# Mutations in a minibinder against a PTS EIIA type-2 domain-containing protein

The target is the PTS EIIA type-2 domain-containing protein from Pelagibacterium.

Target sequence: MALSSVSFEIEFTIDNLSKSRKAALSTLGQRIGTLRPAIFAHDITRCFLAREMLGSTAIGSGVAAPHTIFEQVCPPLIHVTHLKHPVDFRAEDARPVDVLLCAVGNRHDIRWLHIALPRLARLAKLPHLAAKLRAAKSGCAVEDILASVGIYSERTMPKKAA

Starting binder sequence: DDDDKIDKKAKKVAKELLKDVKPDDIQYALEDIMYEVLDLYDDDDDDDDSDVVKKFKKLAKAILKEQMKYYETGDKDKFIKKAKKLLKKFLKKN

Predicted complex (target, then binder):
């Protein structure tokens, strides 16, 4: 399934306060609930925690990809967070996490999630892209970086040659 | 008690999954069980997990690993076979 056939949104925030994995995931849930008023922050936070407890979503090099399935998410969302205080997500490389590349959708978006998550993981594997993610200061900068791994917003979608 | 409640739910979900193993639904079912345990354990310290929760997390991690292989290879039948084996083993040990 091509990502261009599924409508989704991209958001960027900075978390200046969280100092634990639970706090970081709670703040993520709060930001999503502010962005999408139909989503109660407590409910989606519990879903992020439930997924995390099945096994860390850390993907190495200070990046985690929290993800869950949540019924009230429509359309799917990619939410990027810079954590001012690096947080232990129990990564296999033992590096604390300072970037969250969150992907969330409902039960009908499971195939989209499984296409998106490997592309998000590629950002952590490519040091120059991970560095650009950490240096990003706007949603537009994040959109451009996501486009480099094939995650396109409406603004960054490639145009076909005439 | 809380461990008995979790154990009963995990067994019920495992039995339902065994009837019709679908790769796309299994992560959701596993997360639903962990939703029950969130208030019982500190997510920063796995050493506080009960034996029941440790067994379930081991099952879940193994199934999710096989799910990722399915997404990489496209081999749905291999995933179903391995997931059934893991679910049956979990039910026999409880």
């Amino acid at each position: 399934m091509a990502l261009s056939s599924v409508s989704f949104e991209i958001e960027f925030t900075i978390d200046n306060l969280s100092k634990s994995r639970k706090a970081a995931l709670s703040t993520l849930g709060q930001r999503i609930g502010t962005l999408r008023p139909a989503i109660f922050a407590h409910d989606i936070t519990r879903c992020f925690l439930a997924r995390e407890m099945l096994g860390s979503t850390a993907i190495g090099s200070g990046v985690a990809a929290p993800h869950t399935i949540f019924e009230q998410v429509c359309p799917p969302l990619i939410h990027v967070t810079h954590l001012k205080h690096p947080v232990d997500f129990r990564a296999e490389d033992a590096r604390p996490v300072d970037v969250l590349l969150c992907a969330v959708g409902n039960r009908h978006d499971i195939r989209w999630l499984h296409i998106a998550l490997p592309r998000l993981a590629r950002l952590a594997k490519l040091p120059h892209l991970a560095a650009k993610l950490r240096a990003a200061k706007s949603g537009c900068a994040v959109e451009d970086i996501l486009a480099s791994v094939g995650i396109y917003s409406e603004r960054t979608m490639p145009k076909k040659a005439a | 008690d809380d461990d008995d409640k979790i154990d009963k739910k995990a067994k019920k979900v495992a039995k339902e999954l065994l009837k019709d193993v679908k790769p796309d639904d299994i992560q959701y079912a596993l997360e639903d069980i962990m939703y029950e345990v969130l208030d019982l354990y500190d997510d920063d310290d796995d050493d506080d997990d009960s034996d029941v929760v440790k067994k379930f997390k081991k099952l879940a991690k193994a199934i999710l690993k096989e799910q990722m292989k399915y997404y990489e290879t496209g081999d749905k039948d291999k995933f179903i076979k391995k997931a059934k084996k893991l679910l049956k083993k979990f039910l026999k040990k409880n």

Every structure and every verdict on binding below is computed, an estimate of interface quality that no experiment has tested.

## E31Q and A60E

The binder bearing E31Q and A60E is predicted to engage the target less tightly than the template, here the starting design. E31 sits on the binder's helix 2 and hydrogen-bonds to target T68. A60, on helix 3, lies only loosely against target L54. The mutant has no reliable predicted placement, so its new contacts cannot be read. One inference is that A60E brings a charge close to a hydrophobic leucine, though E31Q may contribute as well. The template stays as it is.

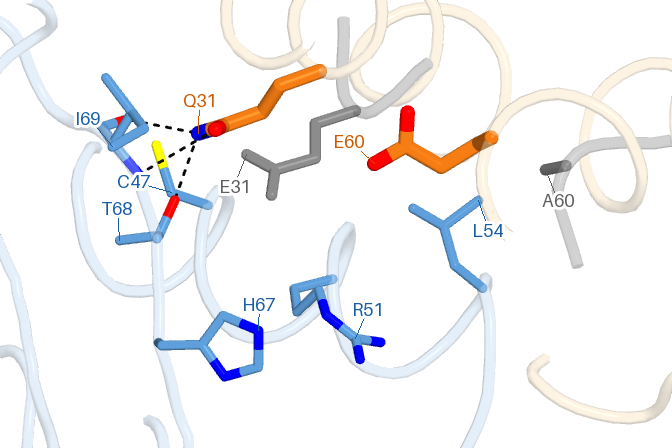
Close-up of E31Q and A60E, with the old side chains in gray, the new ones in orange and target residues C47, R51, L54, H67, T68 and I69 in blue. Each close-up shows one of several predicted models, with close polar atoms joined by dashes; a bond that most other predictions lack is treated as absent in the text.

## Y28F and E31H

Consider Y28F with E31H, a pair that tends to worsen binding in the model. Both positions are on the binder's helix 2. In the template, Y28 packs against target I69 and R107, while E31 holds its hydrogen bond to target T68. Phenylalanine keeps the ring of Y28 but drops the hydroxyl, and histidine replaces an acid with a ring. The predicted complex is too uncertain to show what either new side chain does, and the contacts do not say which mutation matters more. The template is again retained.

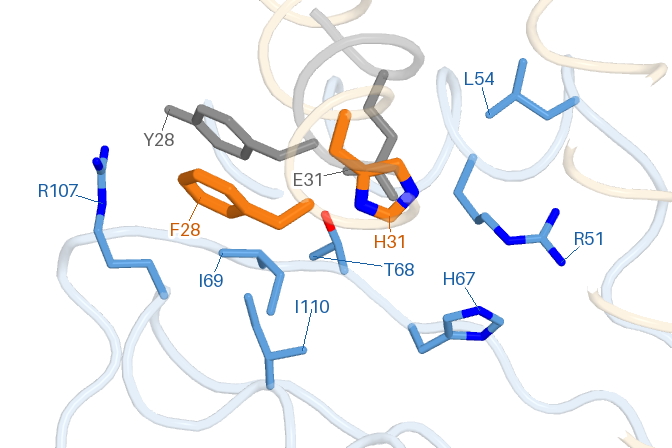
Close-up of Y28F and E31H, with target residues R51, L54, H67, T68, I69, R107 and I110.

## E31I and Y35L

E31I and Y35L are evaluated together for their effect on binding to the target, and the computed call is favorable. I31 gives up the hydrogen bond to target T68 and packs against target R51 instead. One helical turn on, L35 keeps its backbone hydrogen bond to target R46 and its packing on R46 and C47, and adds target A50.

The pose also shifts. Binder Q27 now hydrogen-bonds to target H67, D44 packs on M53 and A60 packs on L54, while L38 loses R46 and D44 loses its backbone hydrogen bond to R90. A likely reason for the gain is that two aliphatic side chains suit this largely hydrophobic stretch of helix 2, but the pair cannot be separated. This mutant becomes the template.

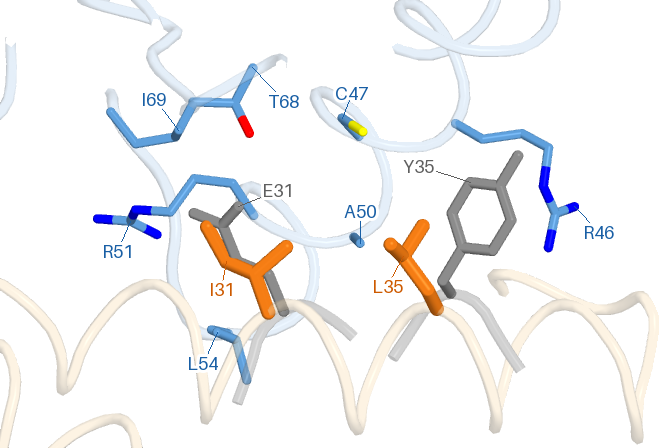
Close-up of E31I and Y35L, with target residues R46, C47, A50, R51, L54, T68 and I69.

## L35A and A60V

With L35A and A60V in place, the target is predicted to be engaged far worse than by the template. L35 covers target R46, C47 and A50 from helix 2, and A60 packs on target L54 from helix 3. Alanine is much smaller than leucine, so L35A probably gives up hydrophobic contact; valine, by contrast, adds bulk at position 60. No dependable pose emerges for the mutant, and the two effects remain tangled. The template does not change.

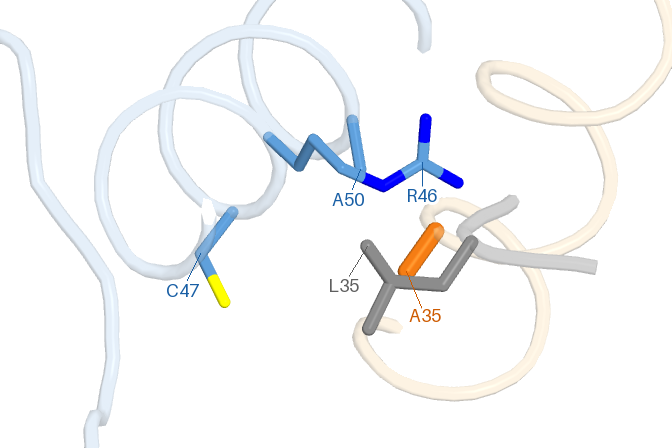
Close-up of L35A, laid onto the earlier design's pose, with target residues R46, C47 and A50.

## M34L and D39W

Predicted engagement of the target by the M34L, D39W mutant wanes sharply. On the binder's helix 2, M34 packs among target A50, M53 and L54, and D39 forms a salt bridge with target R46. Leucine is a fairly conservative stand-in for methionine, whereas tryptophan has no negative charge to offer an arginine. Loss of that charge is the more plausible cause, but the model gives no trustworthy pose to confirm it. The template carries on unaltered.

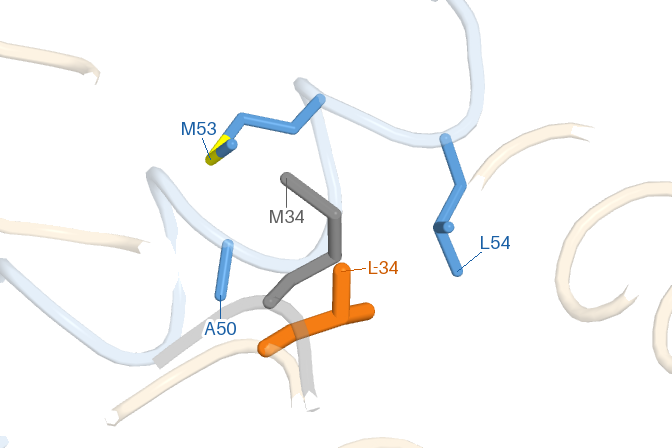
Close-up of M34L, with target residues A50, M53 and L54.

## L30M and M34Y

The binder bearing L30M and M34Y is predicted to engage the target far less tightly than the template does. L30, on helix 2, only grazes target L54, while M34 is well packed against target A50, M53 and L54. Tyrosine is bulkier and more polar than methionine, which may suit this hydrophobic spot poorly. That is an inference, since the mutant's placement is unresolved and L30M changes at the same time. The template is kept.

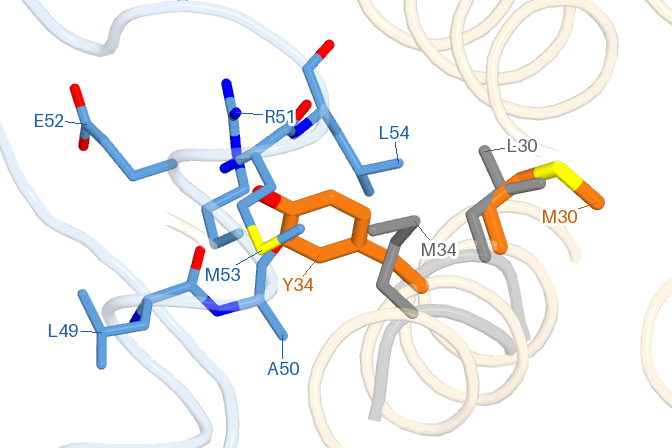
Close-up of L30M and M34Y, laid onto the earlier design's pose, with target residues L49, A50, R51, E52, M53 and L54.

## L30W and L38V

Consider L30W with L38V, which tends to worsen binding greatly by the model's estimate. L38, on helix 2, packs on target L49, A50 and M53; L30 makes only slight contact with target L54. Valine is shorter than leucine and may fill the space beside those three residues less well, while tryptophan adds considerable bulk at position 30. With no settled pose, the damage cannot be assigned to one or the other. The template remains in place.

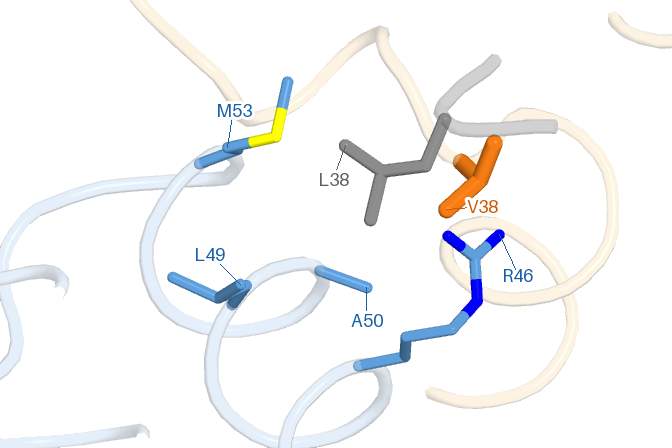
Close-up of L38V, laid onto the earlier design's pose, with target residues R46, L49, A50 and M53.

## M34L and Y71W

M34L and Y71W are evaluated as a pair for their effect on binding to the target, and the predicted call is unfavorable. This time the pose is readable. L34 packs on the same target residues as M34 did: A50, M53 and L54. On helix 3, Y71 hydrogen-bonds to target H114 and packs on H114 and P118; W71 packs on H114 and L117, without the hydrogen bond or the P118 contact.

Elsewhere, binder I31 gains target L54 and D44 loses target M53. The larger tryptophan perhaps fits less well beside P118, though M34L is not cleared of blame. The template stands.

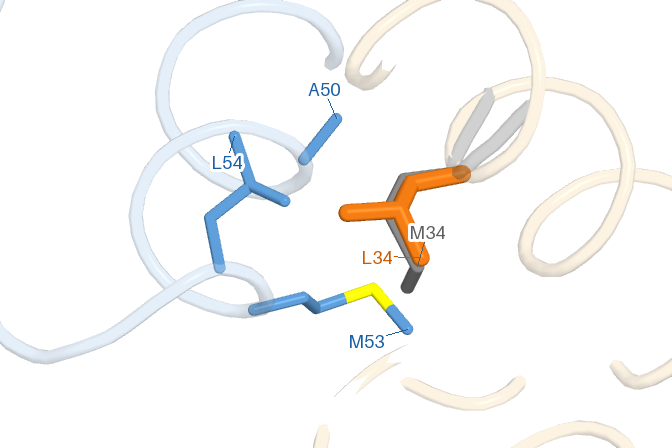
Close-up of M34L, with target residues A50, M53 and L54.

## D39V and Y71K

With D39V and Y71K in place, the target is predicted to be engaged far worse than by the template. D39V removes the negative charge that pairs with target R46. Y71K replaces an aromatic ring, packed on target H114 and P118, with a flexible, positively charged chain. Either change could plausibly hurt, and the lack of a confident pose leaves their shares unknown. The template is not replaced.

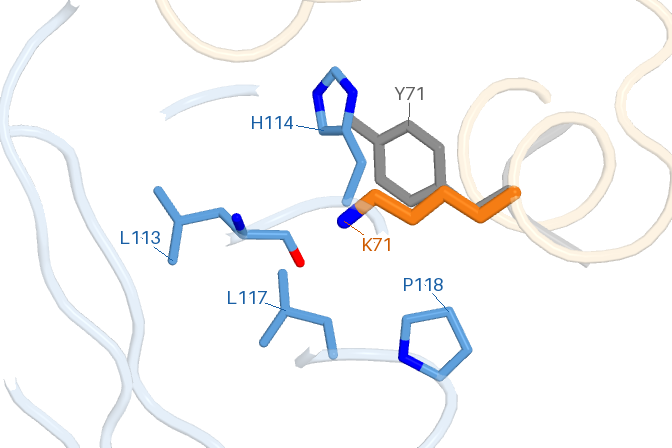
Close-up of Y71K, laid onto the earlier design's pose, with target residues L113, H114, L117 and P118.

## D25Y and Y28Q

Predicted engagement of the target by the D25Y, Y28Q mutant intensifies markedly. D25 lies in the loop before helix 2 and hardly meets target I110; Y25 packs on it. Y28 had packed on target I69, R107 and I110, whereas Q28 stays only loosely near T68 and I69. Binder L38 also loses target L49.

The aromatic contact with I110 thus passes from position 28 to position 25. An aromatic side chain probably suits that isoleucine better than an acid does, but Y28Q may share the credit. This mutant is the new template.

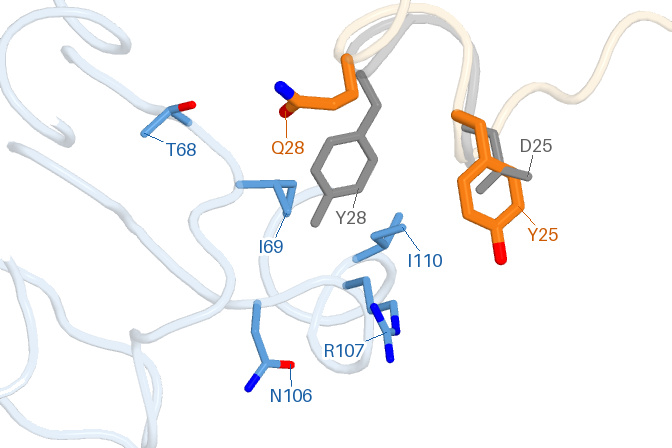
Close-up of D25Y and Y28Q, with target residues T68, I69, N106, R107 and I110.

## D39E and E72P

The binder bearing D39E and E72P is predicted to engage the target far less tightly than the template does. Glutamate keeps the negative charge of D39 on a longer side chain, yet E39 only skims target R46 and the salt bridge is gone. On helix 3, E72 sat loosely near target P118, and P72 makes no steady contact.

Binder D44 gains a salt bridge with target R21, but D46 loses its salt bridge with R90 and K57 its packing on M53. Proline commonly disrupts helices, which may add to the harm. The template is unchanged.

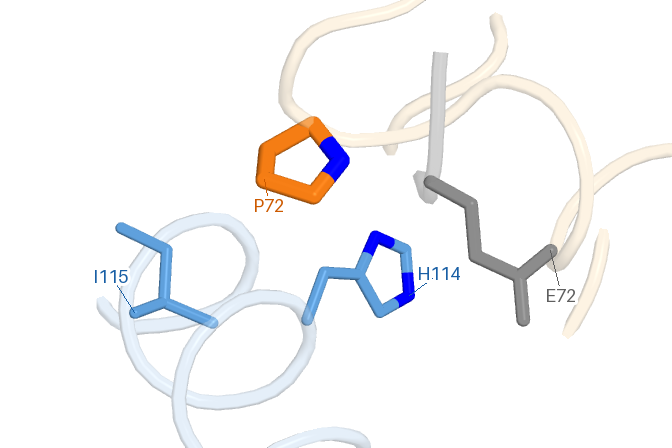
Close-up of E72P, with the old binder laid onto the new pose and target residues H114 and I115.

## D46G and K61P

Consider D46G with K61P, which tends to worsen binding severely in the prediction. D46, in the loop between helices 2 and 3, forms a salt bridge with target R90; glycine has no side chain to replace it. K61, on helix 3, lies loosely by target L54, and P61 packs on that leucine. The added packing evidently does not compensate. The missing charge and a proline within a helix are both reasonable suspects. The template persists.

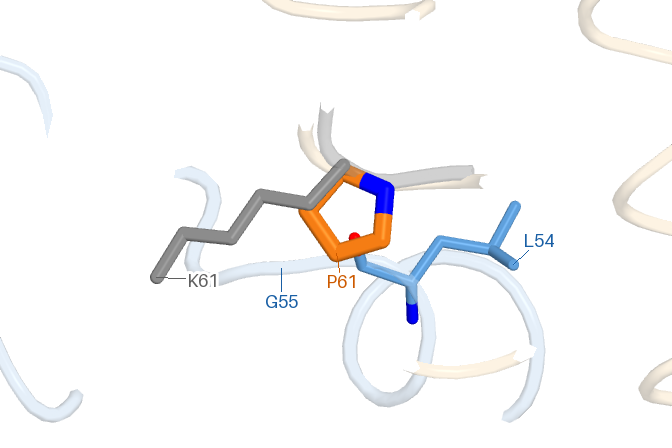
Close-up of K61P, with target residues L54 and G55.

## L30Y and D39N

L30Y and D39N are evaluated together for their effect on binding to the target, and the predicted call is strongly unfavorable. Y30 now packs on target L54, and N39 keeps a hydrogen bond to target R46 in place of the salt bridge. Q28 gains packing on target I69 and a side-chain hydrogen bond to its backbone, and L38 gains a backbone hydrogen bond to R46.

These gains make the size of the drop hard to explain from contacts. Loss of the charge at position 39 is one possible reason. The template is retained.

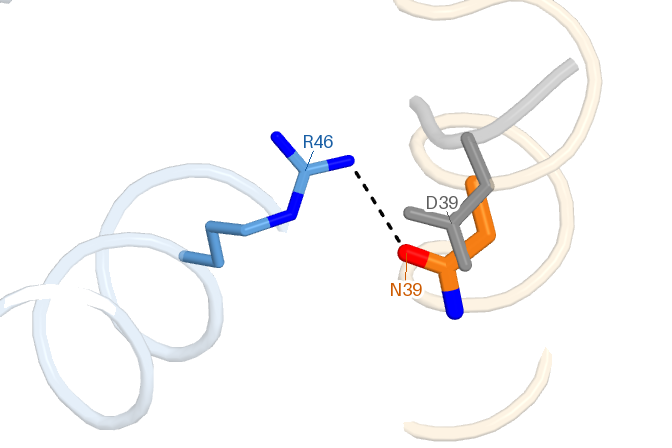
Close-up of D39N, with target residue R46.

## Q27E and Y71F

With Q27E and Y71F in place, the target is predicted to be engaged better than by the template. On helix 2, E27 keeps the hydrogen bond to target H67 and adds packing and a salt bridge with target R51. On helix 3, F71 gives up the hydrogen bond to target H114 but still packs on H114 and P118. Binder D24 loses its packing on H114.

An acid facing an arginine is a sensible source of the gain, although the two mutations are not tested apart. This mutant becomes the template.

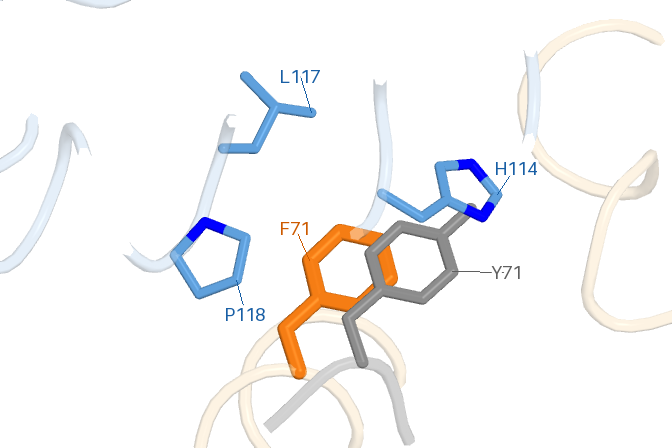
Close-up of Y71F, with target residues H114, L117 and P118.

## L35F and D44E

Predicted engagement of the target by the L35F, D44E mutant wanes. F35 packs on the same target residues as L35: R46, C47 and A50. In the loop after helix 2, E44 exchanges packing on target M53 for a backbone hydrogen bond to target R90. Binder D24, L30 and V37 gain packing on target H114, L54 and M53 respectively. The listed contacts do not account for the decline. The template is not displaced.

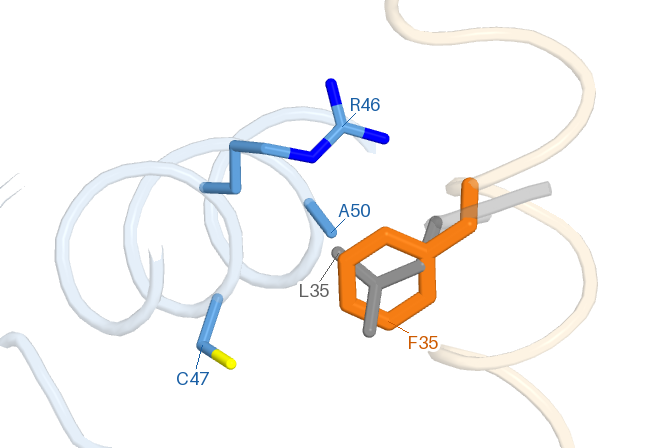
Close-up of L35F, with target residues R46, C47 and A50.

## Overall best design

The best design is the Q27E, Y71F mutant, which also carries D25Y, Y28Q, E31I and Y35L. It is predicted to bind far better than the starting design, with a confident modelled interface.

Final binder sequence: DDDDKIDKKAKKVAKELLKDVKPDYIEQALIDIMLEVLDLYDDDDDDDDSDVVKKFKKLAKAILKEQMKYFETGDKDKFIKKAKKLLKKFLKKN

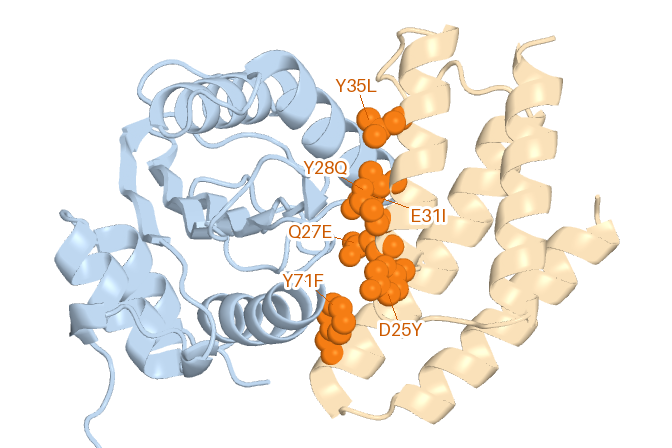
The whole final complex, with the target in pale blue, the binder in pale orange and the side chains that differ from the start as orange spheres.

## What this target wants from a binder

The predictions favor a helix 2 that lays hydrophobic side chains along target R46 to L54. Leucine at 35 does best among the residues tried there, and M34 and L38 are best left alone. Isoleucine at 31 belongs to a favorable pair. L30 has little contact, yet every mutant that changes it scores far worse, always alongside a second mutation.

Around that strip, acids should meet the target's arginines: D39 with R46, E27 with R51 and D46 with R90. Position 39 is the most consistent case, since W, V, E and N all accompany large predicted losses, so neither charge alone nor hydrogen bonding alone appears sufficient.

At the edges, aromatic residues help: Y25 against target I110, and F71 against H114 and P118. The hydrogen bond from Y71 seems dispensable. On helix 3, A60 is best kept small beside L54, and prolines are best avoided. Because the mutations come in pairs, these remain preferences of the model, not proven effects of single residues.